Design review: a minibinder against a bacterial replication protein

The target is a bacterial replication protein, or possibly one domain of it.

Target sequence: MNALLMAMCFYYDPLSNKVLRSLREIALECGLATKSLSGEVSITRAIRALESLEKDFEFVACSSDCYSTAEIFFTPKLFEFLGVFPLSLSEARLKCLAAKNSGRESAADII

Starting binder sequence: MSDAERAEELARRLGIEVTPRVRRHLRREAPRYALRLELAYRLVRALGFPKEDVARFFEREVQ

Backbone model:
């Protein structure tokens, strides 16, 4: 759970409020994916962690119950838990928008 | 303090080596990285996540 939430912070986009990677991508990058002897990839540990973050802690909201591909959003409850004030978050979002005001970059971004 | 300076400070607190490459990466979108690193730092404090794993994640992102 802790590793997953930490990884999601590095892909978090303040403008869309979304984690810009799927759970599958994150699991592969942060070592929560396992390979069988046949080479098949399992992300069961990542799915269980994400479900707990959504349902038990309410730190994230997912666009569907297909967690491997769902869009992942951060919630006000997460920011409250971390002590991030709404005004600070709004200010950060405005600064991010201003930094991108010269033109539109690709929405499919790698950071 | 500017967002770029805050991002660098937070990276150091997280155990990330601030090389010229890392500094350039952080400064490209400083407000975004200042927020991301703030969230990461607060998670380390709140949940006790090992800092060395944070540096590994960040290093992959920079590449």
């Amino acid at each position: 759970m802790n590793a997953l939430l930490m990884a999601m912070c590095f892909y978090y986009d303040p403008l869309s409020n979304k984690v810009l990677r799927s759970l599958r991508e994150i699991a592969l990058e942060c070592g929560l994916a396992t390979k069988s002897l046949s080479g098949e990839v399992s992300i069961t540990r990542a799915i269980r962690a994400l479900e707990s973050l959504e349902k038990d802690f309410e730190f994230v909201a997912c666009s569907s119950d297909c967690y491997s591909t769902a869009e992942i959003f951060f919630t006000p409850k997460l920011f409250e838990f971390l002590g991030v004030f709404p005004l600070s978050l709004s200010e950060a979002r405005l600064k991010c928008l201003a930094a991108k005001n010269s033109g539109r970059e690709s929405a499919a971004d790698i950071i | 303090m500017s967002d770029a300076e805050r991002a660098e400070e937070l990276a150091r607190r997280l155990g990330i080596e601030v090389t010229p490459r890392v500094r350039r990466h952080l400064r490209r979108e400083a407000p975004r990285y200042a927020l991301r690193l703030e969230l990461a730092y607060r998670l380390v404090r709140a949940l006790g996540f090992p800092k060395e794993d944070v540096a590994r994640f960040f290093e992959r992102e920079v590449q």

Every structure and outcome described here is a computational prediction, and none has been confirmed by experiment.

Round 1. In the variant with R32→I, R36→W and R42→V, the predicted interaction with the target is greatly weakened. All three arginines lie on the binder's third helix. In the starting design, R36 hydrogen-bonds to the backbone of target F10 and Y12, R42 does the same at target L82 and G83, and R32 only grazes target P14 and C96. The variant yields no reliable bound structure. Losing both sets of hydrogen bonds is a plausible cause, but the three replacements cannot be judged separately.

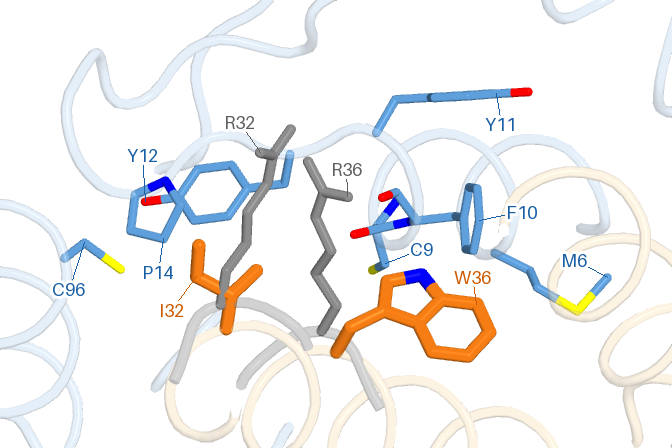
R36→W and R32→I near target F10, Y11, Y12, P14 and C96, with old side chains in gray, new ones in orange and target residues in blue. These views use one predicted model apiece and draw its polar contacts as dashes; only those that persist from model to model count as bonds in the text.

Round 2. The F49→V variant is thought to leave the binder about as able to bind the target as before. From the loop between the third and fourth helices, F49 rests against target N2, A3 and M6. Valine keeps N2 and M6 and gives up A3, which suggests that a small hydrophobic side chain is enough here. The starting design remains the baseline.

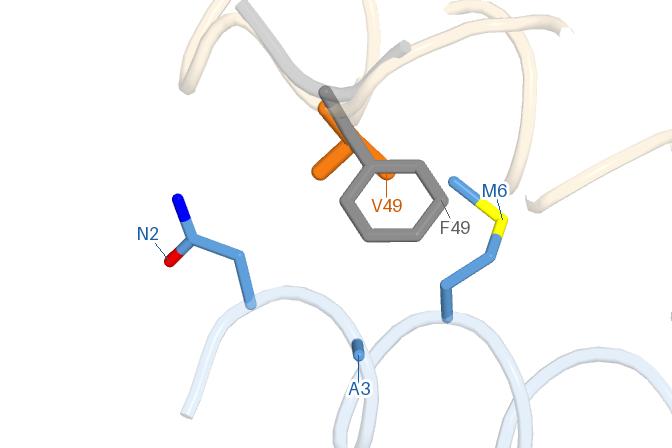
F49→V beside target N2, A3 and M6.

Round 3. Introduced together into the baseline, L35→P, F49→L and F57→L produce a large loss in predicted binding. Beforehand, L35 on the third helix contacts target P14, L89 and A92, and F57 on the fourth covers target A7 and F10. Afterwards, the binder cannot be placed on the target with confidence. Proline is a natural suspect because it breaks the backbone hydrogen bonding of a helix, though the smaller side chain at 57 may also contribute.

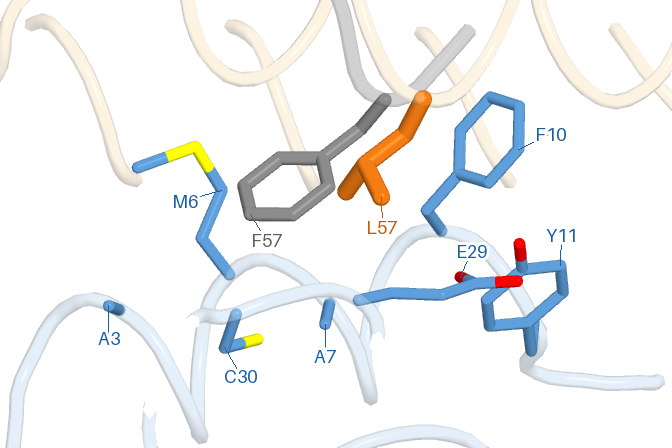
F57→L with target A3, M6, A7, F10, Y11, E29 and C30.

Round 4. Carrying E61→A, the binder forms a modelled interaction that is much stronger than that of the baseline. The glutamate, near the end of the fourth helix, makes only marginal contact with target F10, whereas alanine sits against both F10 and Y11. Binder F57 also gains target A3 and M6, while binder L35, L37 and L39 lose target A92, F10 and C9, respectively. Removing a charge from beside the aromatic rings probably lets the helix settle against this hydrophobic surface. E61→A is carried forward.

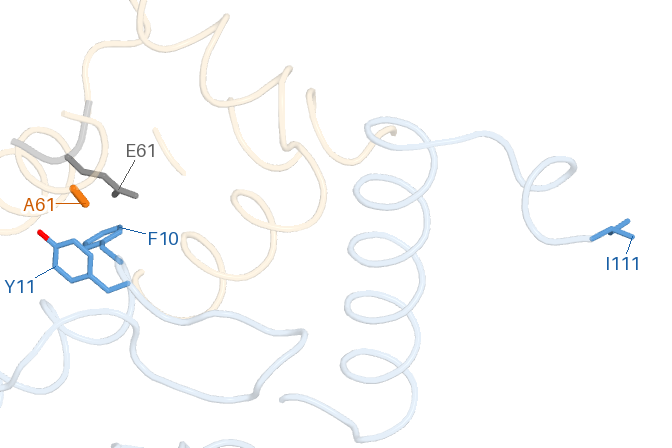
E61→A next to target F10, Y11 and I111.

Round 5. Consider V22→T with E29→Q, a pair that tends to leave predicted binding alone. Position 22 is in the binder's second helix and 29 is in the loop after it, and neither touches the target consistently before or after replacement. Elsewhere, binder R32 picks up target P14 and binder L39 regains target C9, with no evident benefit. The baseline is unchanged.

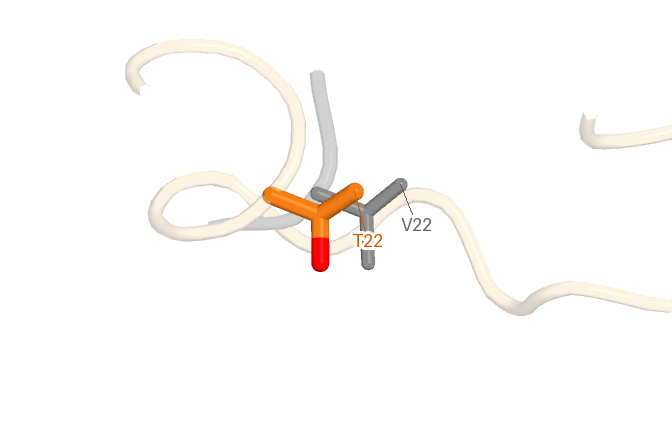
V22→T, with no target residue close enough to be drawn.

Round 6. With R42→A and F58→G, the computed interaction is sharply weakened. Alanine at 42 still touches target L82, but the contact with V84 and the backbone hydrogen bonds to L82 and G83 are gone. On the fourth helix, glycine all but removes the contact that F58 makes with target F10, and it is also a poor helix former. Binder I16 and L37 now reach F10, evidently without making up the difference. Either replacement could account for the loss.

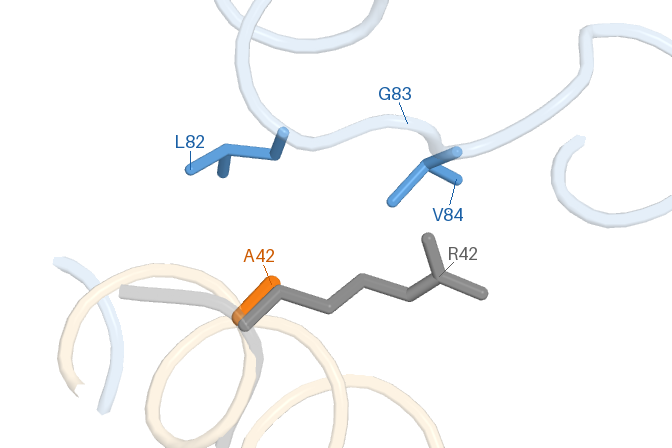
R42→A beside target L82, G83 and V84.

Round 7. The combination of R32→W, F58→I and A61→I is expected to leave the binder far less able to bind. Tryptophan makes more contact than R32 does, hydrogen-bonding to target D13 and lying against P14, C96, A99 and K100. Both isoleucines keep their predecessors' partners, target F10 for position 58 and F10 and Y11 for 61. However, binder R36 loses its hydrogen bond to F10 and its contact with Y11, and binder F57 loses target A3. The branched side chains may disturb the fit around F10, although no replacement is isolated.

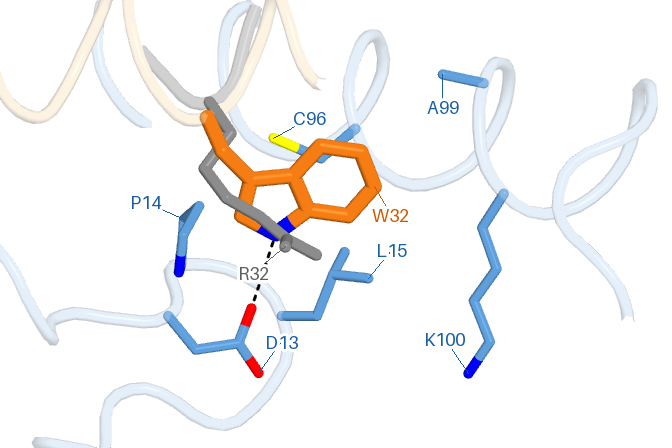
R32→W with target D13, P14, L15, C96, A99 and K100.

Round 8. Introduced into the baseline, D3→Q produces no net change in predicted binding. D3, on the first helix, forms a salt bridge with target K95, and glutamine keeps the contact without the charge pairing. Binder P31 gains target A99 and binder L35 gains target A92. Either the salt bridge contributes little or these additions offset its loss. The baseline keeps D3.

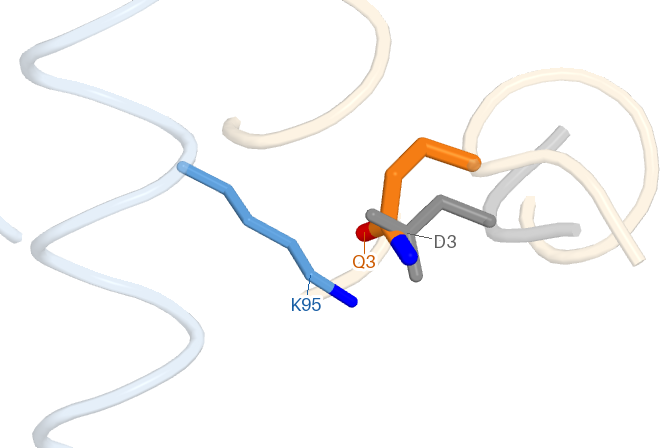
D3→Q beside target K95.

Round 9. Carrying R36→K, the binder is predicted to interact far more weakly than the baseline does. Lysine keeps the contact and backbone hydrogen bond with target F10, but loses the bond to Y12 and the contact with Y11. Nearby, binder L35 trades target Y12 for A92. Since the positive charge is retained, the likely explanation is geometric: arginine's broad guanidinium group can bridge two backbone carbonyls and lie against a ring more readily than lysine's amine can.

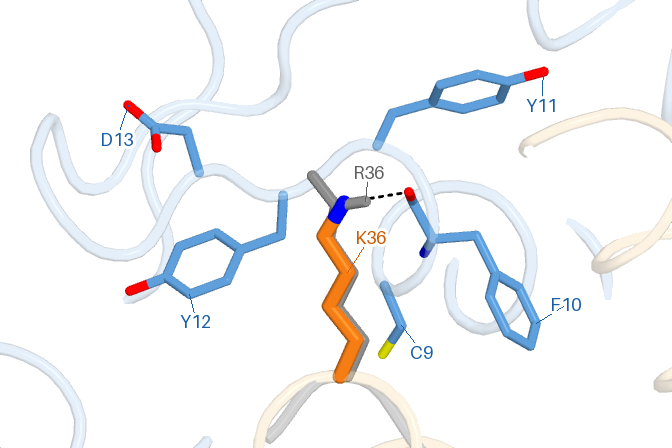
R36→K with target C9, F10, Y11, Y12 and D13.

Round 10. Consider R36→E with L39→F, which together tend to worsen predicted binding. Glutamate touches target C9 and F10 but cannot donate the arginine's hydrogen bonds. One turn along the helix, L39 contacts target Y12 and F79, and phenylalanine adds C9, F74, L82, V84 and L89. The loss is milder than with R36→K, so better filling of this hydrophobic pocket may partly compensate. L39→F is not tested alone, and neither replacement is kept.

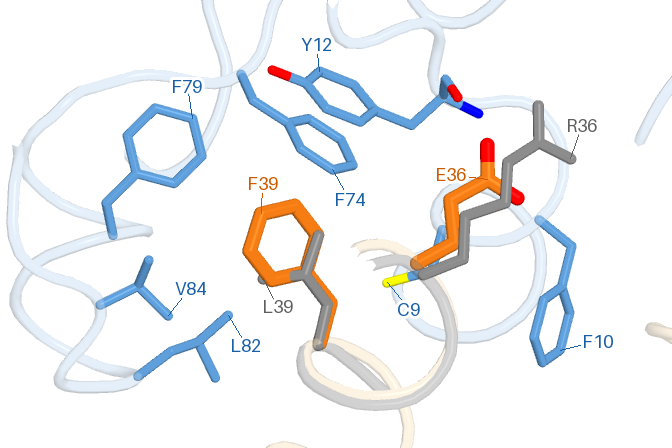
L39→F and R36→E among target C9, F10, Y12, F74, F79, L82 and V84.

Round 11. In the variant with L26→F, E29→Q and K51→P, the modelled interaction is strengthened. These positions lie in the second helix, the following loop and the start of the fourth helix, and none has a consistent target contact on either side of this comparison. Binder R32 gains target P14 and binder L39 gains target C9, but both also appear in round 5 without benefit, so the contacts do not explain the result. An effect on the binder's own fold is possible, since proline often suits the start of a helix. All three replacements enter the baseline.

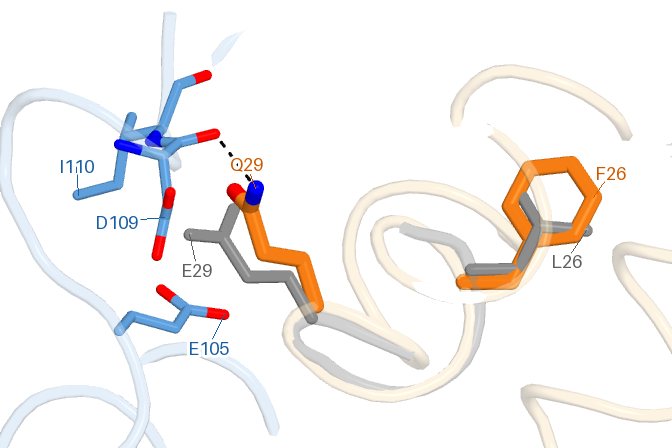
E29→Q and L26→F, shown with target E105, D109 and I110.

Round 12. The variant with P31→A and F49→V is thought to leave the binder better able to bind. At the start of the third helix, alanine keeps proline's contact with target K95 and drops C96, while V49 again keeps target N2 and M6 and drops A3. Binder L35 regains target A92, and binder L47 forms a backbone hydrogen bond with target N2, suggesting a slight reseating of the helix. F49→V alone is neutral in round 2, but on a different baseline, so the gain cannot be assigned to P31→A. Both are carried forward.

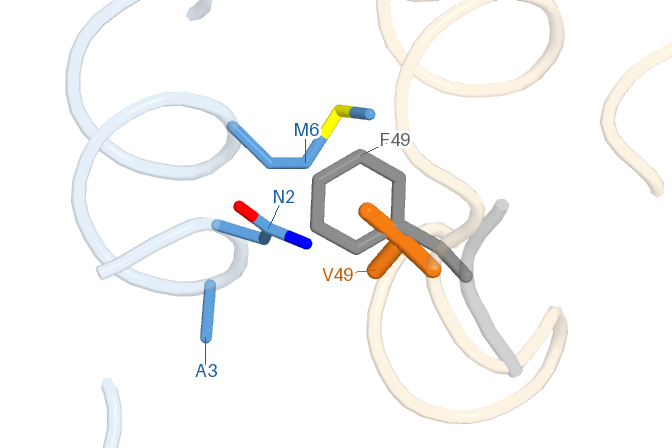
F49→V with target N2, A3 and M6.

Round 13. Introduced into this baseline, F58→Y produces a large loss in computed binding. Tyrosine lies against target F10 just as phenylalanine does. Elsewhere, binder R56 loses a hydrogen bond to the backbone of target C30, and binder R36 gains one to the backbone of target I110. The site may have no room or partner for the added hydroxyl, but the contacts alone do not account for so large an effect.

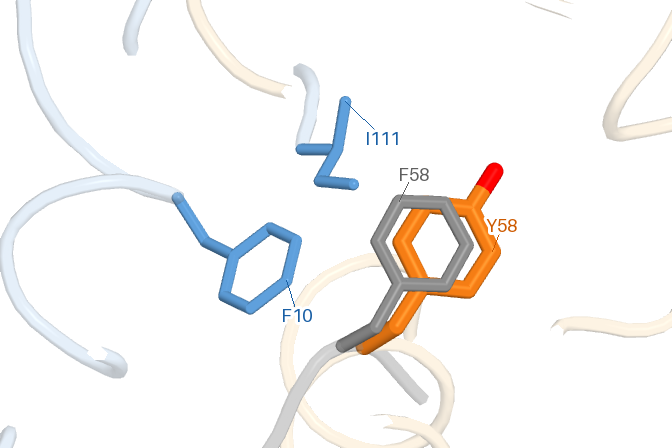
F58→Y near target F10 and I111.

Round 14. Carrying F58→M, the binder forms a predicted interaction that is much weaker than that of the baseline. Methionine also reaches target F10, and binder L37 joins it there, so no missing contact explains the result. With glycine, isoleucine, tyrosine and methionine all appearing in much poorer variants, the inference is that position 58 needs the flat, wholly nonpolar ring of phenylalanine, perhaps for the binder's own core as well as for F10.

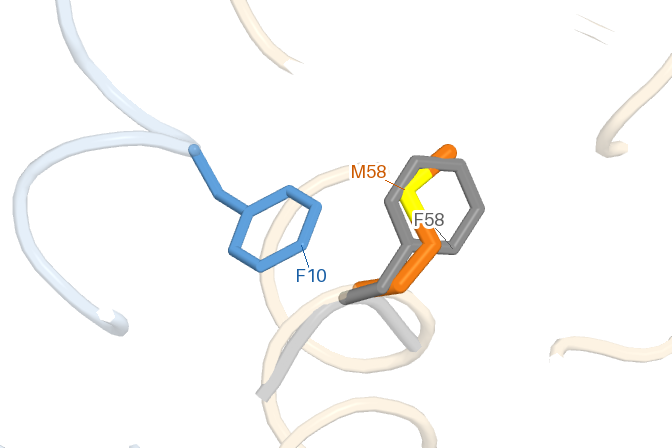
F58→M beside target F10.

Round 15. Consider L39→M, R56→Y and F58→M, which together tend to worsen predicted binding greatly. M39 adds target F74 and L82 to leucine's contacts with C9, Y12 and F79. On the fourth helix, Y56 hydrogen-bonds to the backbone of target E29, where R56 uses that of C30, and M58 stays on target F10. Binder R42, L43 and A61 lose target V84, C9 and Y11, respectively. F58→M alone causes a large loss, so this round says little about the other two replacements.

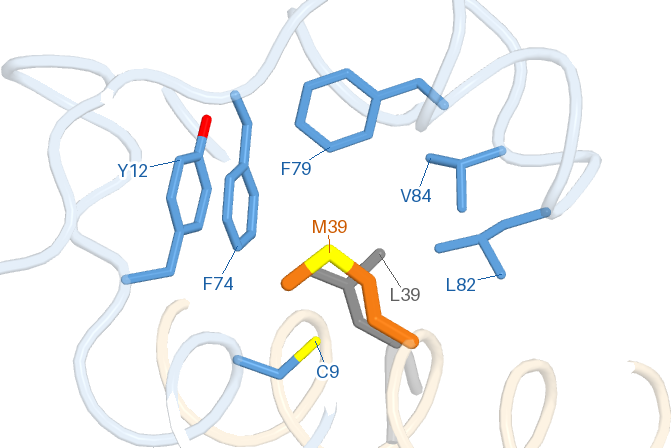
L39→M among target C9, Y12, F74, F79, L82 and V84.

Round 16. With Q29→F, R42→Y and R60→K, the predicted interaction is weakened. In the current baseline, binder Q29 touches target E105 and D109, and phenylalanine keeps only E105. Tyrosine at 42 still covers target L82 and V84 but makes neither backbone hydrogen bond. On the fourth helix, K60 only skims target E29, which R60 rests against, and Y11. Each replacement gives up some contact with polar groups, which may add up to the loss, but their shares are unknown.

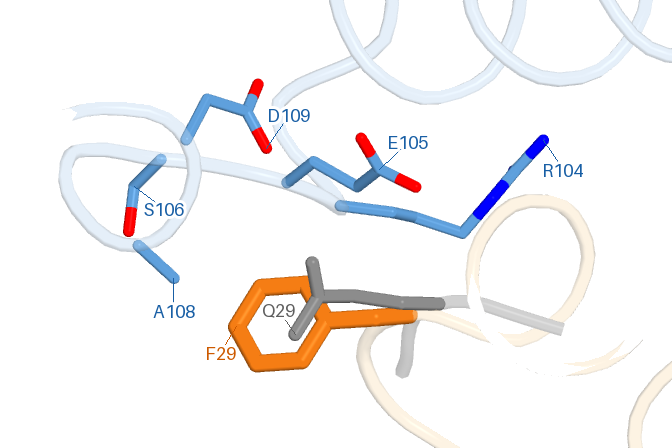
Q29→F with target R104, E105, S106, A108 and D109.

Round 17. The variant with A31→S and A40→G is expected to leave the binder far less able to bind. Serine keeps target K95 and adds C96. In the middle of the third helix, A40 sits against target M6 and F10, and glycine holds on to neither. Binder R36 also loses target Y11, and the hydrogen bonds from binder L47 to target N2 and from binder R56 to target C30 disappear. A gap over M6 and F10 and a looser helix are plausible causes, though A40→G is not isolated.

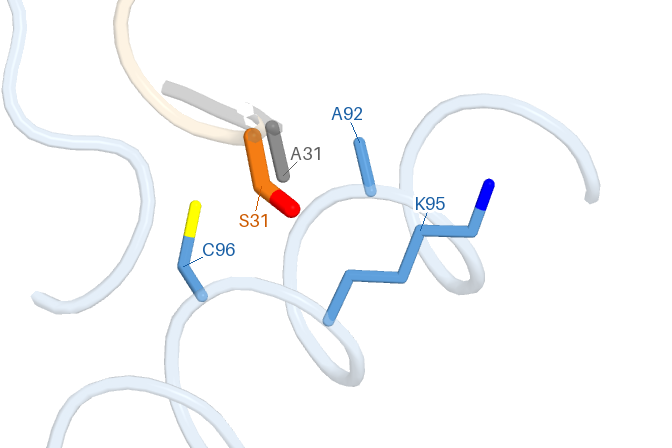
A31→S near target A92, K95 and C96.

The best design is the round 12 baseline, which carries L26→F, E29→Q, P31→A, F49→V, K51→P and E61→A. Its interface is modelled with confidence, and it is predicted to bind far better than the starting design.

Final binder sequence: MSDAERAEELARRLGIEVTPRVRRHFRRQAARYALRLELAYRLVRALGVPPEDVARFFERAVQ

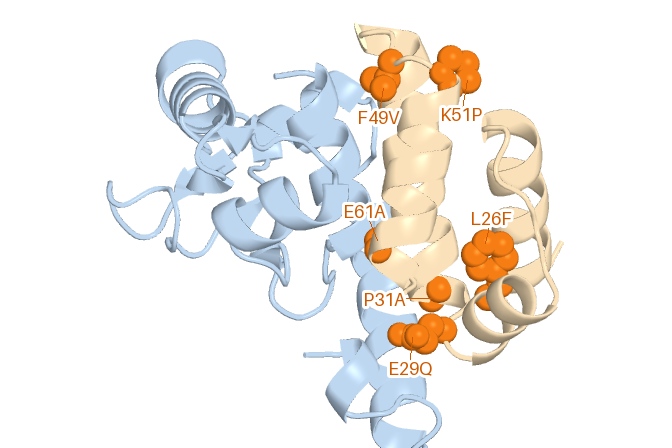
The final complex, with the target in pale blue, the binder in pale orange and side chains that differ from the start as orange spheres.

The predictions favor a binder whose third and fourth helices cover the hydrophobic surface around target M6, F10 and Y11. Binder A40, L43, V54, F57, F58 and A61 form that cover. The clearest preferences are phenylalanine at 58 and alanine over glutamate at 61, while valine suffices at 49. Binder L35 and L39 extend the hydrophobic contact toward target Y12, P14, F79 and L89, and a larger side chain at 39 remains an open possibility.

They also favor arginines that hydrogen-bond to the target backbone: binder R36 at F10 and Y12, where lysine is a poor substitute, and R42 at L82 and G83, although that position is only changed in combination. In the final model, binder R32 forms salt bridges with target D13 and E105, and the bridge from binder D3 to target K95 appears replaceable. The predictions argue against losing the arginine hydrogen bonds, placing an acidic side chain at 61 or altering the ring at 58, and less directly against proline or glycine in the middle of the binding helices.